# Reading an Interface One Replacement at a Time: A Nanobody Against a Bacterial Lipocalin

Target, a lipocalin/cytosolic fatty-acid binding domain-containing protein from Bacteria: MKKLILGLYLSLFSLGCASMDYTHTVSEVELDRFMKKWYVIAGRLTFMEKGCHNAVEDYTWNEKKQRIDIDFYFNKDSFDGKIKKIPQKAWIKNKTTNAHWKVSPFWPLKFDYLVVALADDYSWTAIGVPNQKYLWIMADHWEMDDEKLSEIIEEIKLKGYNVNEVNRVPQKW

Starting nanobody, numbered sequentially from its first residue: QVQLQESGGGLVQPGGSLRLSCAASGSISRLSKVGWYRQPPGKQREWVATITRRGWTMYADSVKGRFAISRDNAKNTVYLQMNDLKPEDTAVYYCNAFRGGRQSWGQGTQVTVSS

Predicted starting complex, target first:
């Protein structure tokens, strides 16, 4: 249990040493519209997320703490698999755009979270990290056809983010 | 694009109060957020406070508990109430707003806290 959590954080910690960091984000994230449930549709995910089904990131603004509370959960290995929950905290690093966060699974670890792309209607978003090792493509509805997903991947690629080895996350609700 | 005009700056003694106003040329209800920034002498511009369309407020640690951001949609104006002012609060204060993903800046208003 503690060893598994530590392994995840050590993997994320290594992301901060890239010599040519990706820094581009969307120019604005409206927090009011972004603080909601997001279904993870596809991506290049962390080792801890391997085999995840029905992965969800549910964001809530905590006004007292001036932070984002993240309720991340999924079924392990199958739709009927054991539910794993990984609550996290995030703080907005770029107060102008709201598109760059520091995310912490536990103190004192913090990782960069970049909103690389965001639909005008907030129906989908793409999240990256500075060394481009990971990518999350998320949507406000759990179904997305292959044509739409391909369009999103191409948009992310045009923004200069690495889109190699993007795989679907199974979603069935 | 919205036009913004700050007012309410001036000279004040330490421990005093000022209220800054940011008047918008259009309806502030259509702005996704409005923020205050400041540029102290010889330093880079820094964020101070934000109010979102839903009314969520955020503050820099250096001003939390002393400053309050608010808005009046009927007057298309956002306010920054500054209490317990300190010499380090001396700066040009700028209003910033977002509409449709584009930001606009006011021209700034000088706040000087003399010791």
């Amino acid at each position: 249990m503690k060893k598994l959590i530590l392994g995840l954080y050590l993997s994320l910690f290594s992301l901060g040493c890239a010599s040519m960091d990706y820094t581009h984000t969307v120019s604005e994230v409206e927090l009011d519209r972004f603080m909601k449930k997001w279904y993870v549709i596809a991506g290049r995910l962390t080792f801890m997320e391997k085999g995840c089904h029905n992965a969800v990131e549910d964001y809530t603004w905590n006004e007292k703490k001036q932070r984002i509370d993240i309720d991340f959960y999924f079924n392990k290995d199958s739709f009927d698999g054991k539910i794993k929950k990984i609550p996290q905290k995030a703080w907005i690093k770029n107060k102008t755009t709201n598109a760059h966060w520091k995310v912490s699974p536990f103190w004192p670890l913090k990782f960069d979270y970049l909103v690389v792309a965001l639909a005008d209607d907030y129906s989908w978003t793409a999240i990256g990290v500075p060394n481009q090792k990971y990518l999350w493509i998320m949507a406000d509805h759990w179904e997305m056809d292959d044509e739409k997903l391909s369009e999103i991947i191409e948009e992310i690629k045009l923004k200069g983010y690495n889109v190699n080895e993007v795989n679907r996350v199974p979603q069935k609700w | 694009q919205v036009q913004l005009q700050e007012s309410g700056g001036g000279l004040v003694q330490p421990g005093g109060s000022l209220r800054l106003s940011c008047a918008a040329s259009g309806s502030i209800s259509r702005l996704s957020k409005v923020g205050w920034y400041r540029q102290p002498p010889g330093k880079q511009r820094e964020w101070v406070a934000t109010i979102t369309r839903r009314g969520w407020t955020m503050y820099a640690d250096s001003v939390k508990g002393r400053f309050a951001i608010s808005r009046d949609n009927a007057k298309n104006t956002v306010y920054l109430q500054m209490n317990d002012l300190k010499p380090e609060d001396t700066a040009v204060y700028y209003c910033n707003a977002f509409r449709g993903g584009r930001q606009s800046w006011g021209q700034g208003t000088q706040v000087t806290v003399s010791s």

Every structure and every binding outcome in this talk was computed, not measured, and any of them could be wrong.

## Serine 32 to lysine, lysine 33 to serine, glutamine 103 to threonine

The first design carried two replacements in CDR1 and one in CDR3. It was binding to the target that was assessed, and this variant was predicted to bind far less strongly than the starting design, which stayed the running best.

In the starting model, the binder's Ser32 hydrogen-bonded to the target's Glu28 and lay against Glu30. Lys33 hydrogen-bonded to the backbone of Lys95 and Thr96, while Gln103 made only marginal contact with Thr96. The new model gave no dependable placement of the binder, so there were no new contacts to compare, and the three replacements could not be separated.

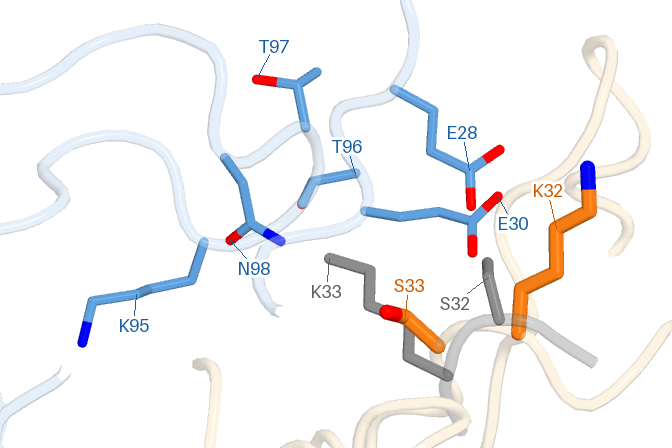
Serine 32 to lysine and lysine 33 to serine, with the old side chains in gray, the new ones in orange, and target residues including Glu28, Glu30, Lys95 and Thr96 in blue. The close-ups each come from a single predicted structure, whose polar contacts are dashed; the text counts only contacts that most of the models share.

## Threonine 52 to serine, arginine 53 to serine, methionine 58 to arginine

The next three replacements all sat in CDR2. Scored against the running best, the variant's predicted binding was judged far worse, and none of the three was kept.

Before the change, Thr52 hydrogen-bonded to the target's Asp32, Arg53 formed a salt bridge with Glu30, and Met58 lay against Leu31, Trp61 and Gln66. Again the model could not settle on a pose. Losing the charge partner of Glu30 and placing a charge in a largely greasy contact may both have hurt, but that is inference, and the blame cannot be divided.

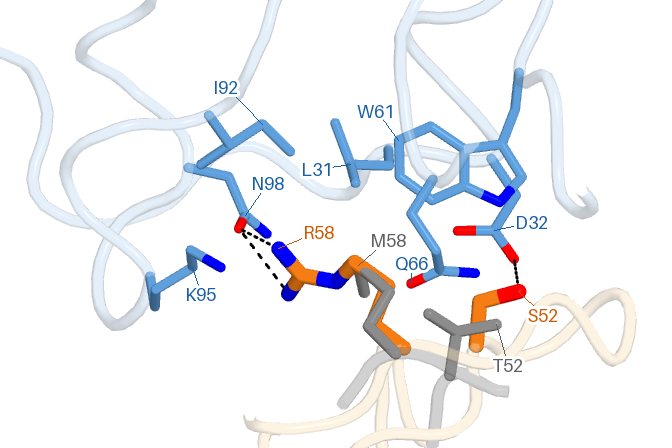
Threonine 52 to serine and methionine 58 to arginine, shown with target residues including Leu31, Asp32, Trp61 and Gln66.

## Threonine 57 to arginine

This was a single replacement in CDR2. Arginine 57 in the binder was predicted to raise affinity for the target, and it was carried forward in the new running best.

Thr57 had hydrogen-bonded through its backbone to the target's Glu63 and Gln66, and through its side chain to Glu63. Arg57 kept both backbone bonds but lost the side-chain one. No salt bridge appeared in this model, so the likeliest reason, a positive charge placed near the negative Glu63, remains an inference.

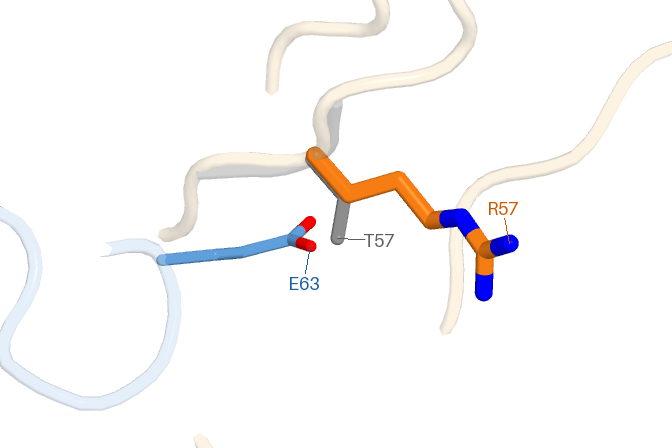
Threonine 57 to arginine, shown with the target's Glu63.

## Serine 32 to proline

Back in CDR1, position 32 changed alone. Binding-wise, the proline variant was predicted to be badly impaired, and Ser32 was retained.

Pro32 still touched the target's Glu30, but the hydrogen bond to Glu28 was gone, as expected for a side chain with no polar group. Two contacts in CDR2 also disappeared: the backbone bond from Arg57 to Glu63, and the contact between Met58 and Gln66.

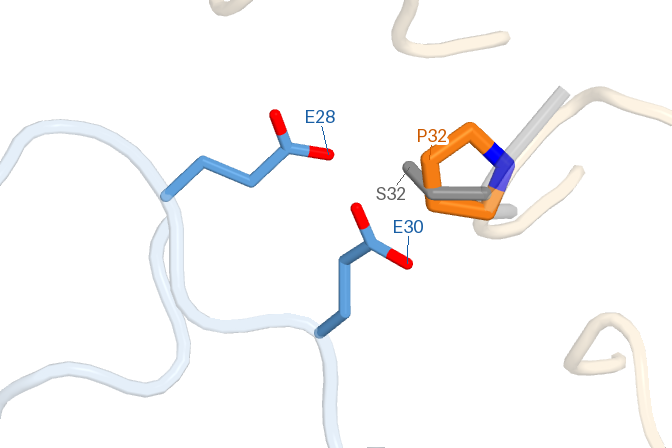
Serine 32 to proline, shown with the target's Glu28 and Glu30.

## Methionine 58 to glutamine

Here a greasy CDR2 side chain gave way to a polar one of similar length. When binding to the target was assessed, the glutamine variant was predicted to bind less strongly than the running best, so Met58 stayed.

Met58 had rested on the target's Leu31, Trp61 and Gln66. Gln58 kept only Trp61. A polar side chain probably gains less from lying against leucine and tryptophan, which fits the weaker prediction.

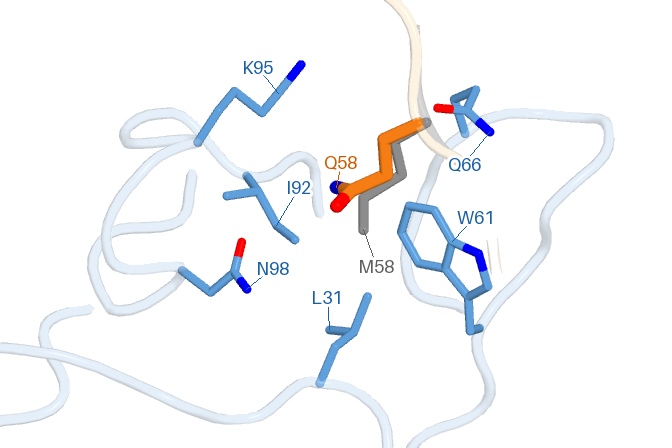
Methionine 58 to glutamine, shown with target residues including Leu31, Trp61 and Gln66.

## Leucine 31 to phenylalanine, methionine 58 to leucine, phenylalanine 98 to methionine

One replacement fell in each CDR. Scored against the running best, this variant's predicted binding was judged better, and all three were carried forward.

The contacts did not explain the gain. The binder's residue 31 had no steady contact with the target before or after. Leu58 kept the target's Leu31 and Trp61 but dropped Gln66, and Met98 touched Glu28 and Thr96 just as Phe98 had. All that can be said is that the three worked together in the prediction; none can be credited alone.

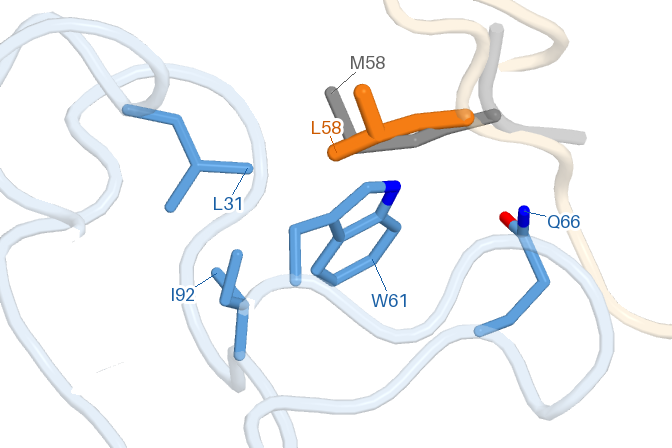
Methionine 58 to leucine, shown with the target's Leu31, Trp61, Gln66 and Ile92.

## Tyrosine 59 to aspartate

This replacement put a negative charge in CDR2. Aspartate 59 in the binder was predicted to leave affinity for the target about where it was, and the running best kept Tyr59.

The backbone bond from residue 59 to the target's Gln66 survived, Asp59 added a side-chain bond to Gln66, and the binder's Lys64 gained one too. Against that, Arg57 lost its backbone bond to Glu63, and Leu58 lost the target's Leu31. Gains and losses may simply have offset each other.

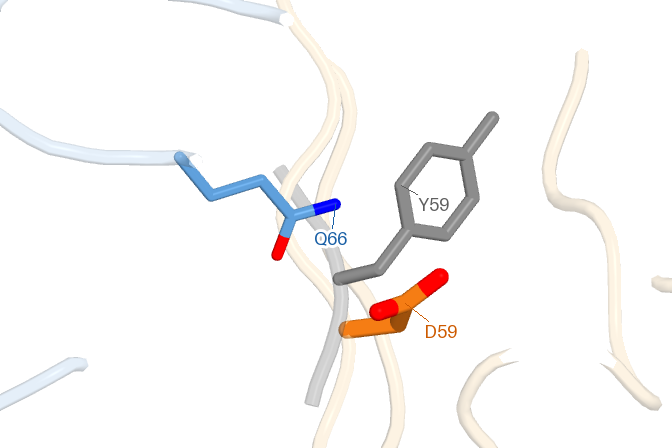
Tyrosine 59 to aspartate, shown with the target's Gln66.

## Threonine 52 to glutamate

Position 52 in CDR2 now changed by itself. Binding-wise, the glutamate variant was predicted to be severely impaired, and Thr52 remained.

Thr52 had hydrogen-bonded to the target's Asp32. Glu52 instead touched Leu31 and bonded to Asn98. Nearby, Arg54 lost both its backbone and side-chain hydrogen bonds to Asp32, and Leu58 lost its contact with Leu31. Repulsion between two negative charges, Glu52 and Asp32, is a reasonable inference.

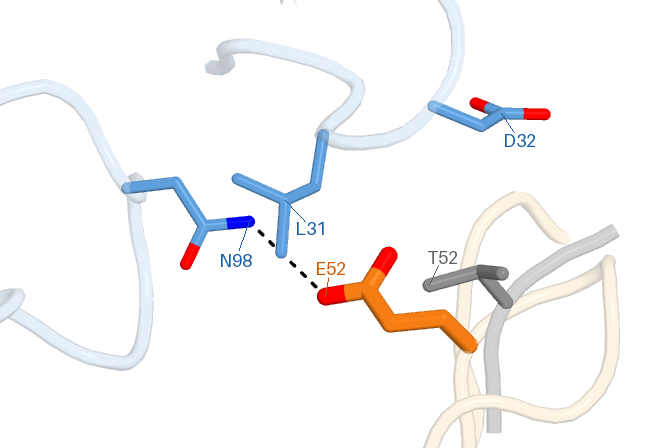
Threonine 52 to glutamate, shown with the target's Leu31, Asp32 and Asn98.

## Methionine 98 to isoleucine

In CDR3, one greasy side chain replaced another. In the assessment of binding to the target, the isoleucine variant was predicted to bind far less strongly than the running best, and Met98 stayed.

Met98 had touched the target's Glu28 and Thr96; Ile98 kept only Glu28. Isoleucine is shorter and branched, so it may fill this spot less well, although one lost contact seems a thin explanation for so large a drop.

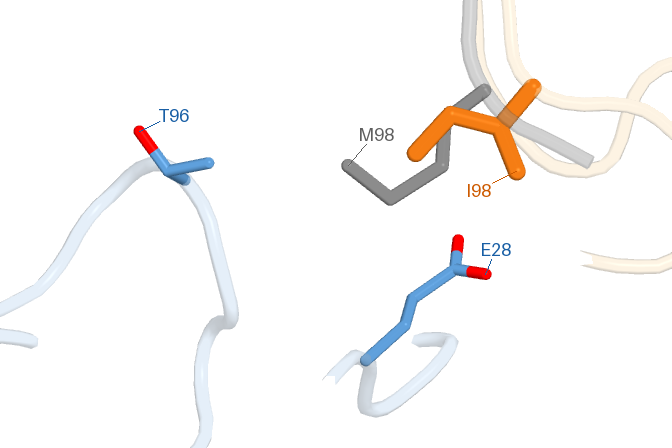
Methionine 98 to isoleucine, shown with the target's Glu28 and Thr96.

## Glycine 101 to tyrosine

Also in CDR3, the smallest residue became one of the largest. Scored against the running best, the tyrosine variant's predicted binding was judged far worse, and Gly101 was kept.

Gly101 had made a backbone hydrogen bond to the target's Glu28. Tyr101 lost it and lay against Ser27 instead. The bulk of the new side chain probably cost the loop its close approach.

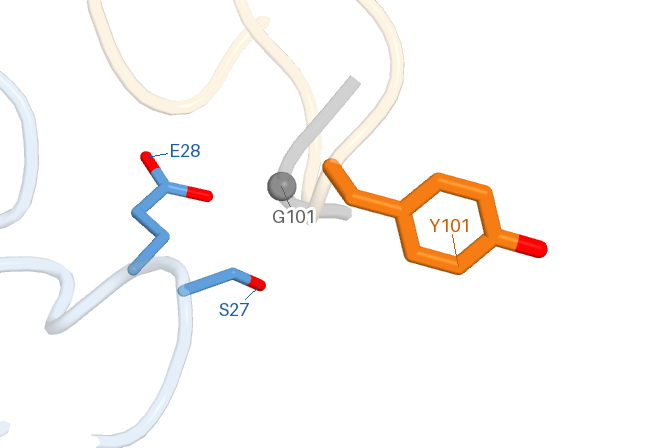
Glycine 101 to tyrosine, shown with the target's Ser27 and Glu28.

## Lysine 33 to aspartate

This CDR1 replacement swapped a long positive side chain for a short negative one. Aspartate 33 in the binder was predicted to lower affinity for the target greatly, and Lys33 was retained.

Lys33 had bonded to the backbone of the target's Lys95 and Thr96. Asp33 lost both and bonded to Asn98, while Arg57 lost its backbone bond to Glu63. Its shorter reach may be why the original pair of bonds was not kept.

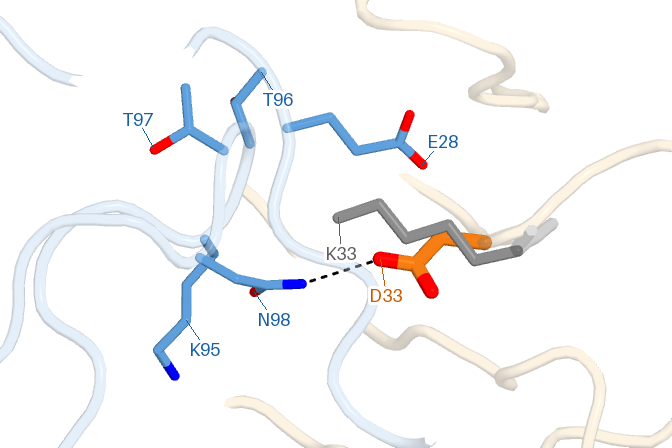
Lysine 33 to aspartate, shown with target residues including Lys95, Thr96 and Asn98.

## Serine 32 to leucine, tryptophan 56 to methionine, glutamine 103 to histidine

These replacements fell in CDR1, CDR2 and CDR3 respectively. Binding-wise, the triple variant was predicted to be far poorer than the running best, which stood unchanged.

Leu32 kept the target's Glu30 but lost the hydrogen bond to Glu28, as Pro32 had. Trp56 had spanned Leu31, Asp32, Met35 and Trp61; Met56 reached only Leu31 and Trp61. His103 had no steady contact. Elsewhere, Lys33 lost its bonds to Lys95 and Thr96, and the framework's Tyr37 lost its bond to Thr96, though Arg57 gained a backbone bond to Trp61. The smaller, non-aromatic Met56 may have contributed, but the shares cannot be separated.

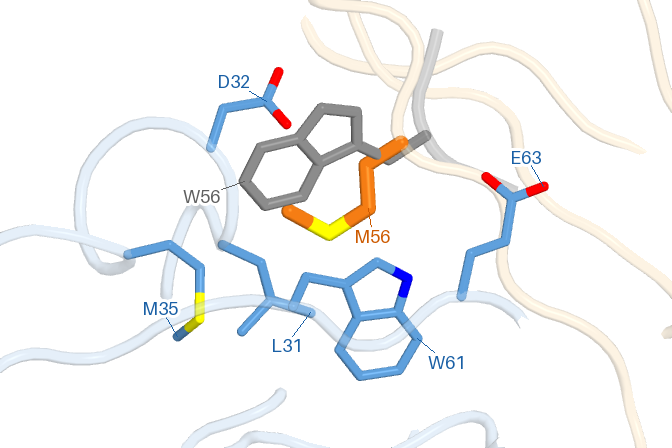
Tryptophan 56 to methionine, shown with target residues including Leu31, Asp32, Met35 and Trp61.

## Arginine 57 to threonine, leucine 58 to asparagine, glycine 101 to arginine

Two CDR2 replacements, one restoring the starting Thr57, came with one in CDR3. Assessed for binding to the target, this variant was predicted to bind far less strongly than the running best, and all three were dropped.

In the running best's model, Arg57 now did form a salt bridge with the target's Glu63, beside its backbone bonds to Glu63 and Gln66. Leu58 lay on Leu31 and Trp61, and Gly101 bonded to Glu28. The variant had no reliable pose, so its failure could not be traced to one position.

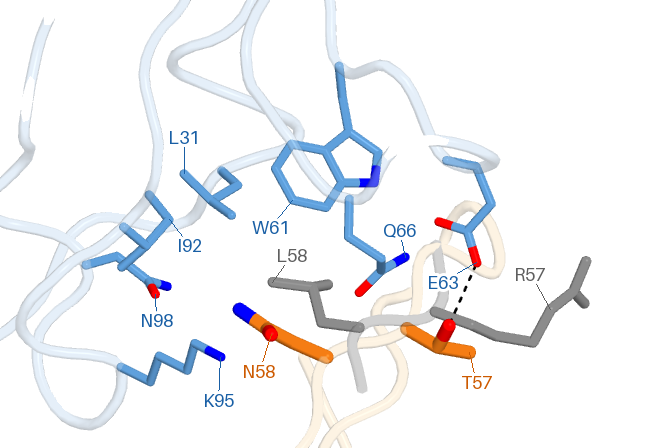
Arginine 57 to threonine and leucine 58 to asparagine, shown with target residues including Leu31, Trp61, Glu63 and Gln66.

## Tyrosine 59 to tryptophan

Position 59 in CDR2 changed again, this time to a larger aromatic. Scored against the running best, the tryptophan variant's predicted binding was judged better, and Trp59 was carried forward.

Tyr59 had offered the target only a backbone bond to Gln66. Trp59 kept it and also lay against Glu63 and Gln66. The extra aromatic surface is the likely source of the gain.

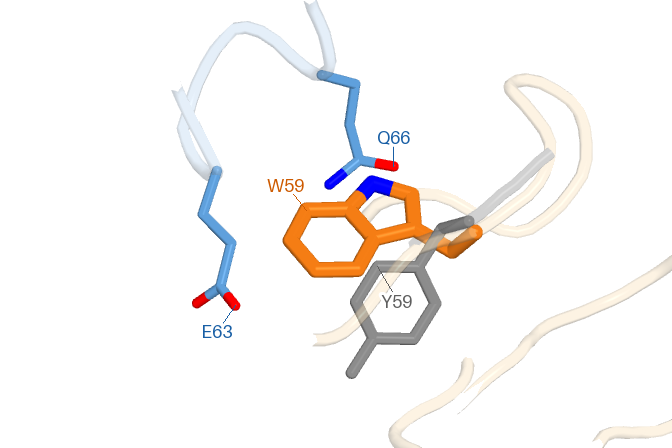
Tyrosine 59 to tryptophan, shown with the target's Glu63 and Gln66.

## Arginine 57 to serine, methionine 98 to isoleucine, glycine 100 to serine

One CDR2 replacement joined two in CDR3. Together they were predicted to lower affinity for the target greatly, and the running best was left as it was.

Ser57 kept its backbone bonds to the target's Glu63 and Gln66 but lost the salt bridge to Glu63. Ile98 again lost Thr96, Ser100 had no steady contact, and Gly101 lost its bond to Glu28; Arg53 gained a backbone bond to Asp32. Isoleucine 98 had already been predicted to be very costly alone, so it may account for much of this, but the other shares are unknown.

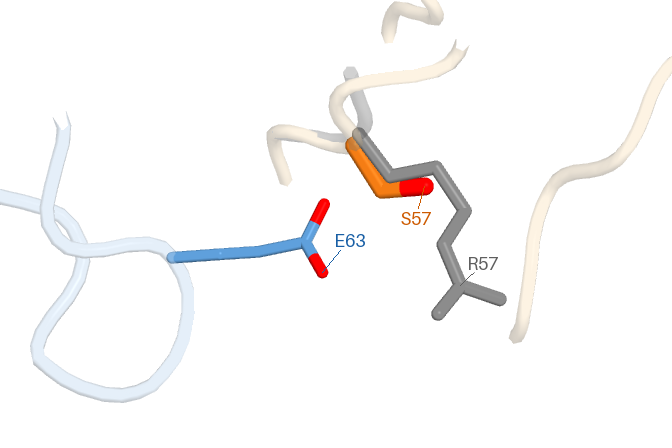
Arginine 57 to serine, shown with the target's Glu63.

## The overall best

The tryptophan 59 design ended as the overall best, predicted to bind far more strongly than the start. It carried Phe31, Arg57, Leu58, Trp59 and Met98: QVQLQESGGGLVQPGGSLRLSCAASGSISRFSKVGWYRQPPGKQREWVATITRRGWRLWADSVKGRFAISRDNAKNTVYLQMNDLKPEDTAVYYCNAMRGGRQSWGQGTQVTVSS

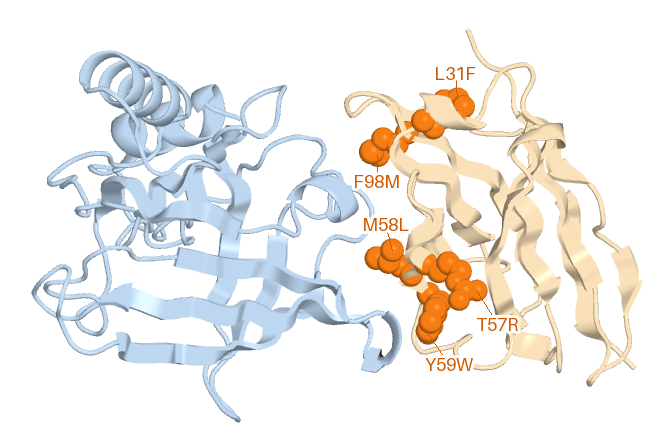
The whole final complex, with the target in pale blue, the binder in pale orange, and the side chains that differ from the start as orange spheres.

## What this target wants from a binder

The predictions favor a CDR2 that is greasy in its middle and positively charged around it. Position 58 wants a greasy side chain against the target's Leu31 and Trp61: glutamine alone was worse, and arginine and asparagine appeared only in failed combinations. Position 59 favors tryptophan, while tyrosine and aspartate came out about even. Position 57 favors arginine near Glu63. Arg53 pairs with Glu30 and Trp56 covers a broad patch, but both were tested only in combinations, so their importance is less certain.

Position 52 favors threonine beside Asp32, and a negative charge there is best avoided. In CDR1, the predictions favor serine at 32, bonded to Glu28, and lysine at 33, reaching the backbone of Lys95 and Thr96. In CDR3, they favor flexible methionine over branched isoleucine at 98, and glycine at 101, where a bulky tyrosine was predicted to be very costly.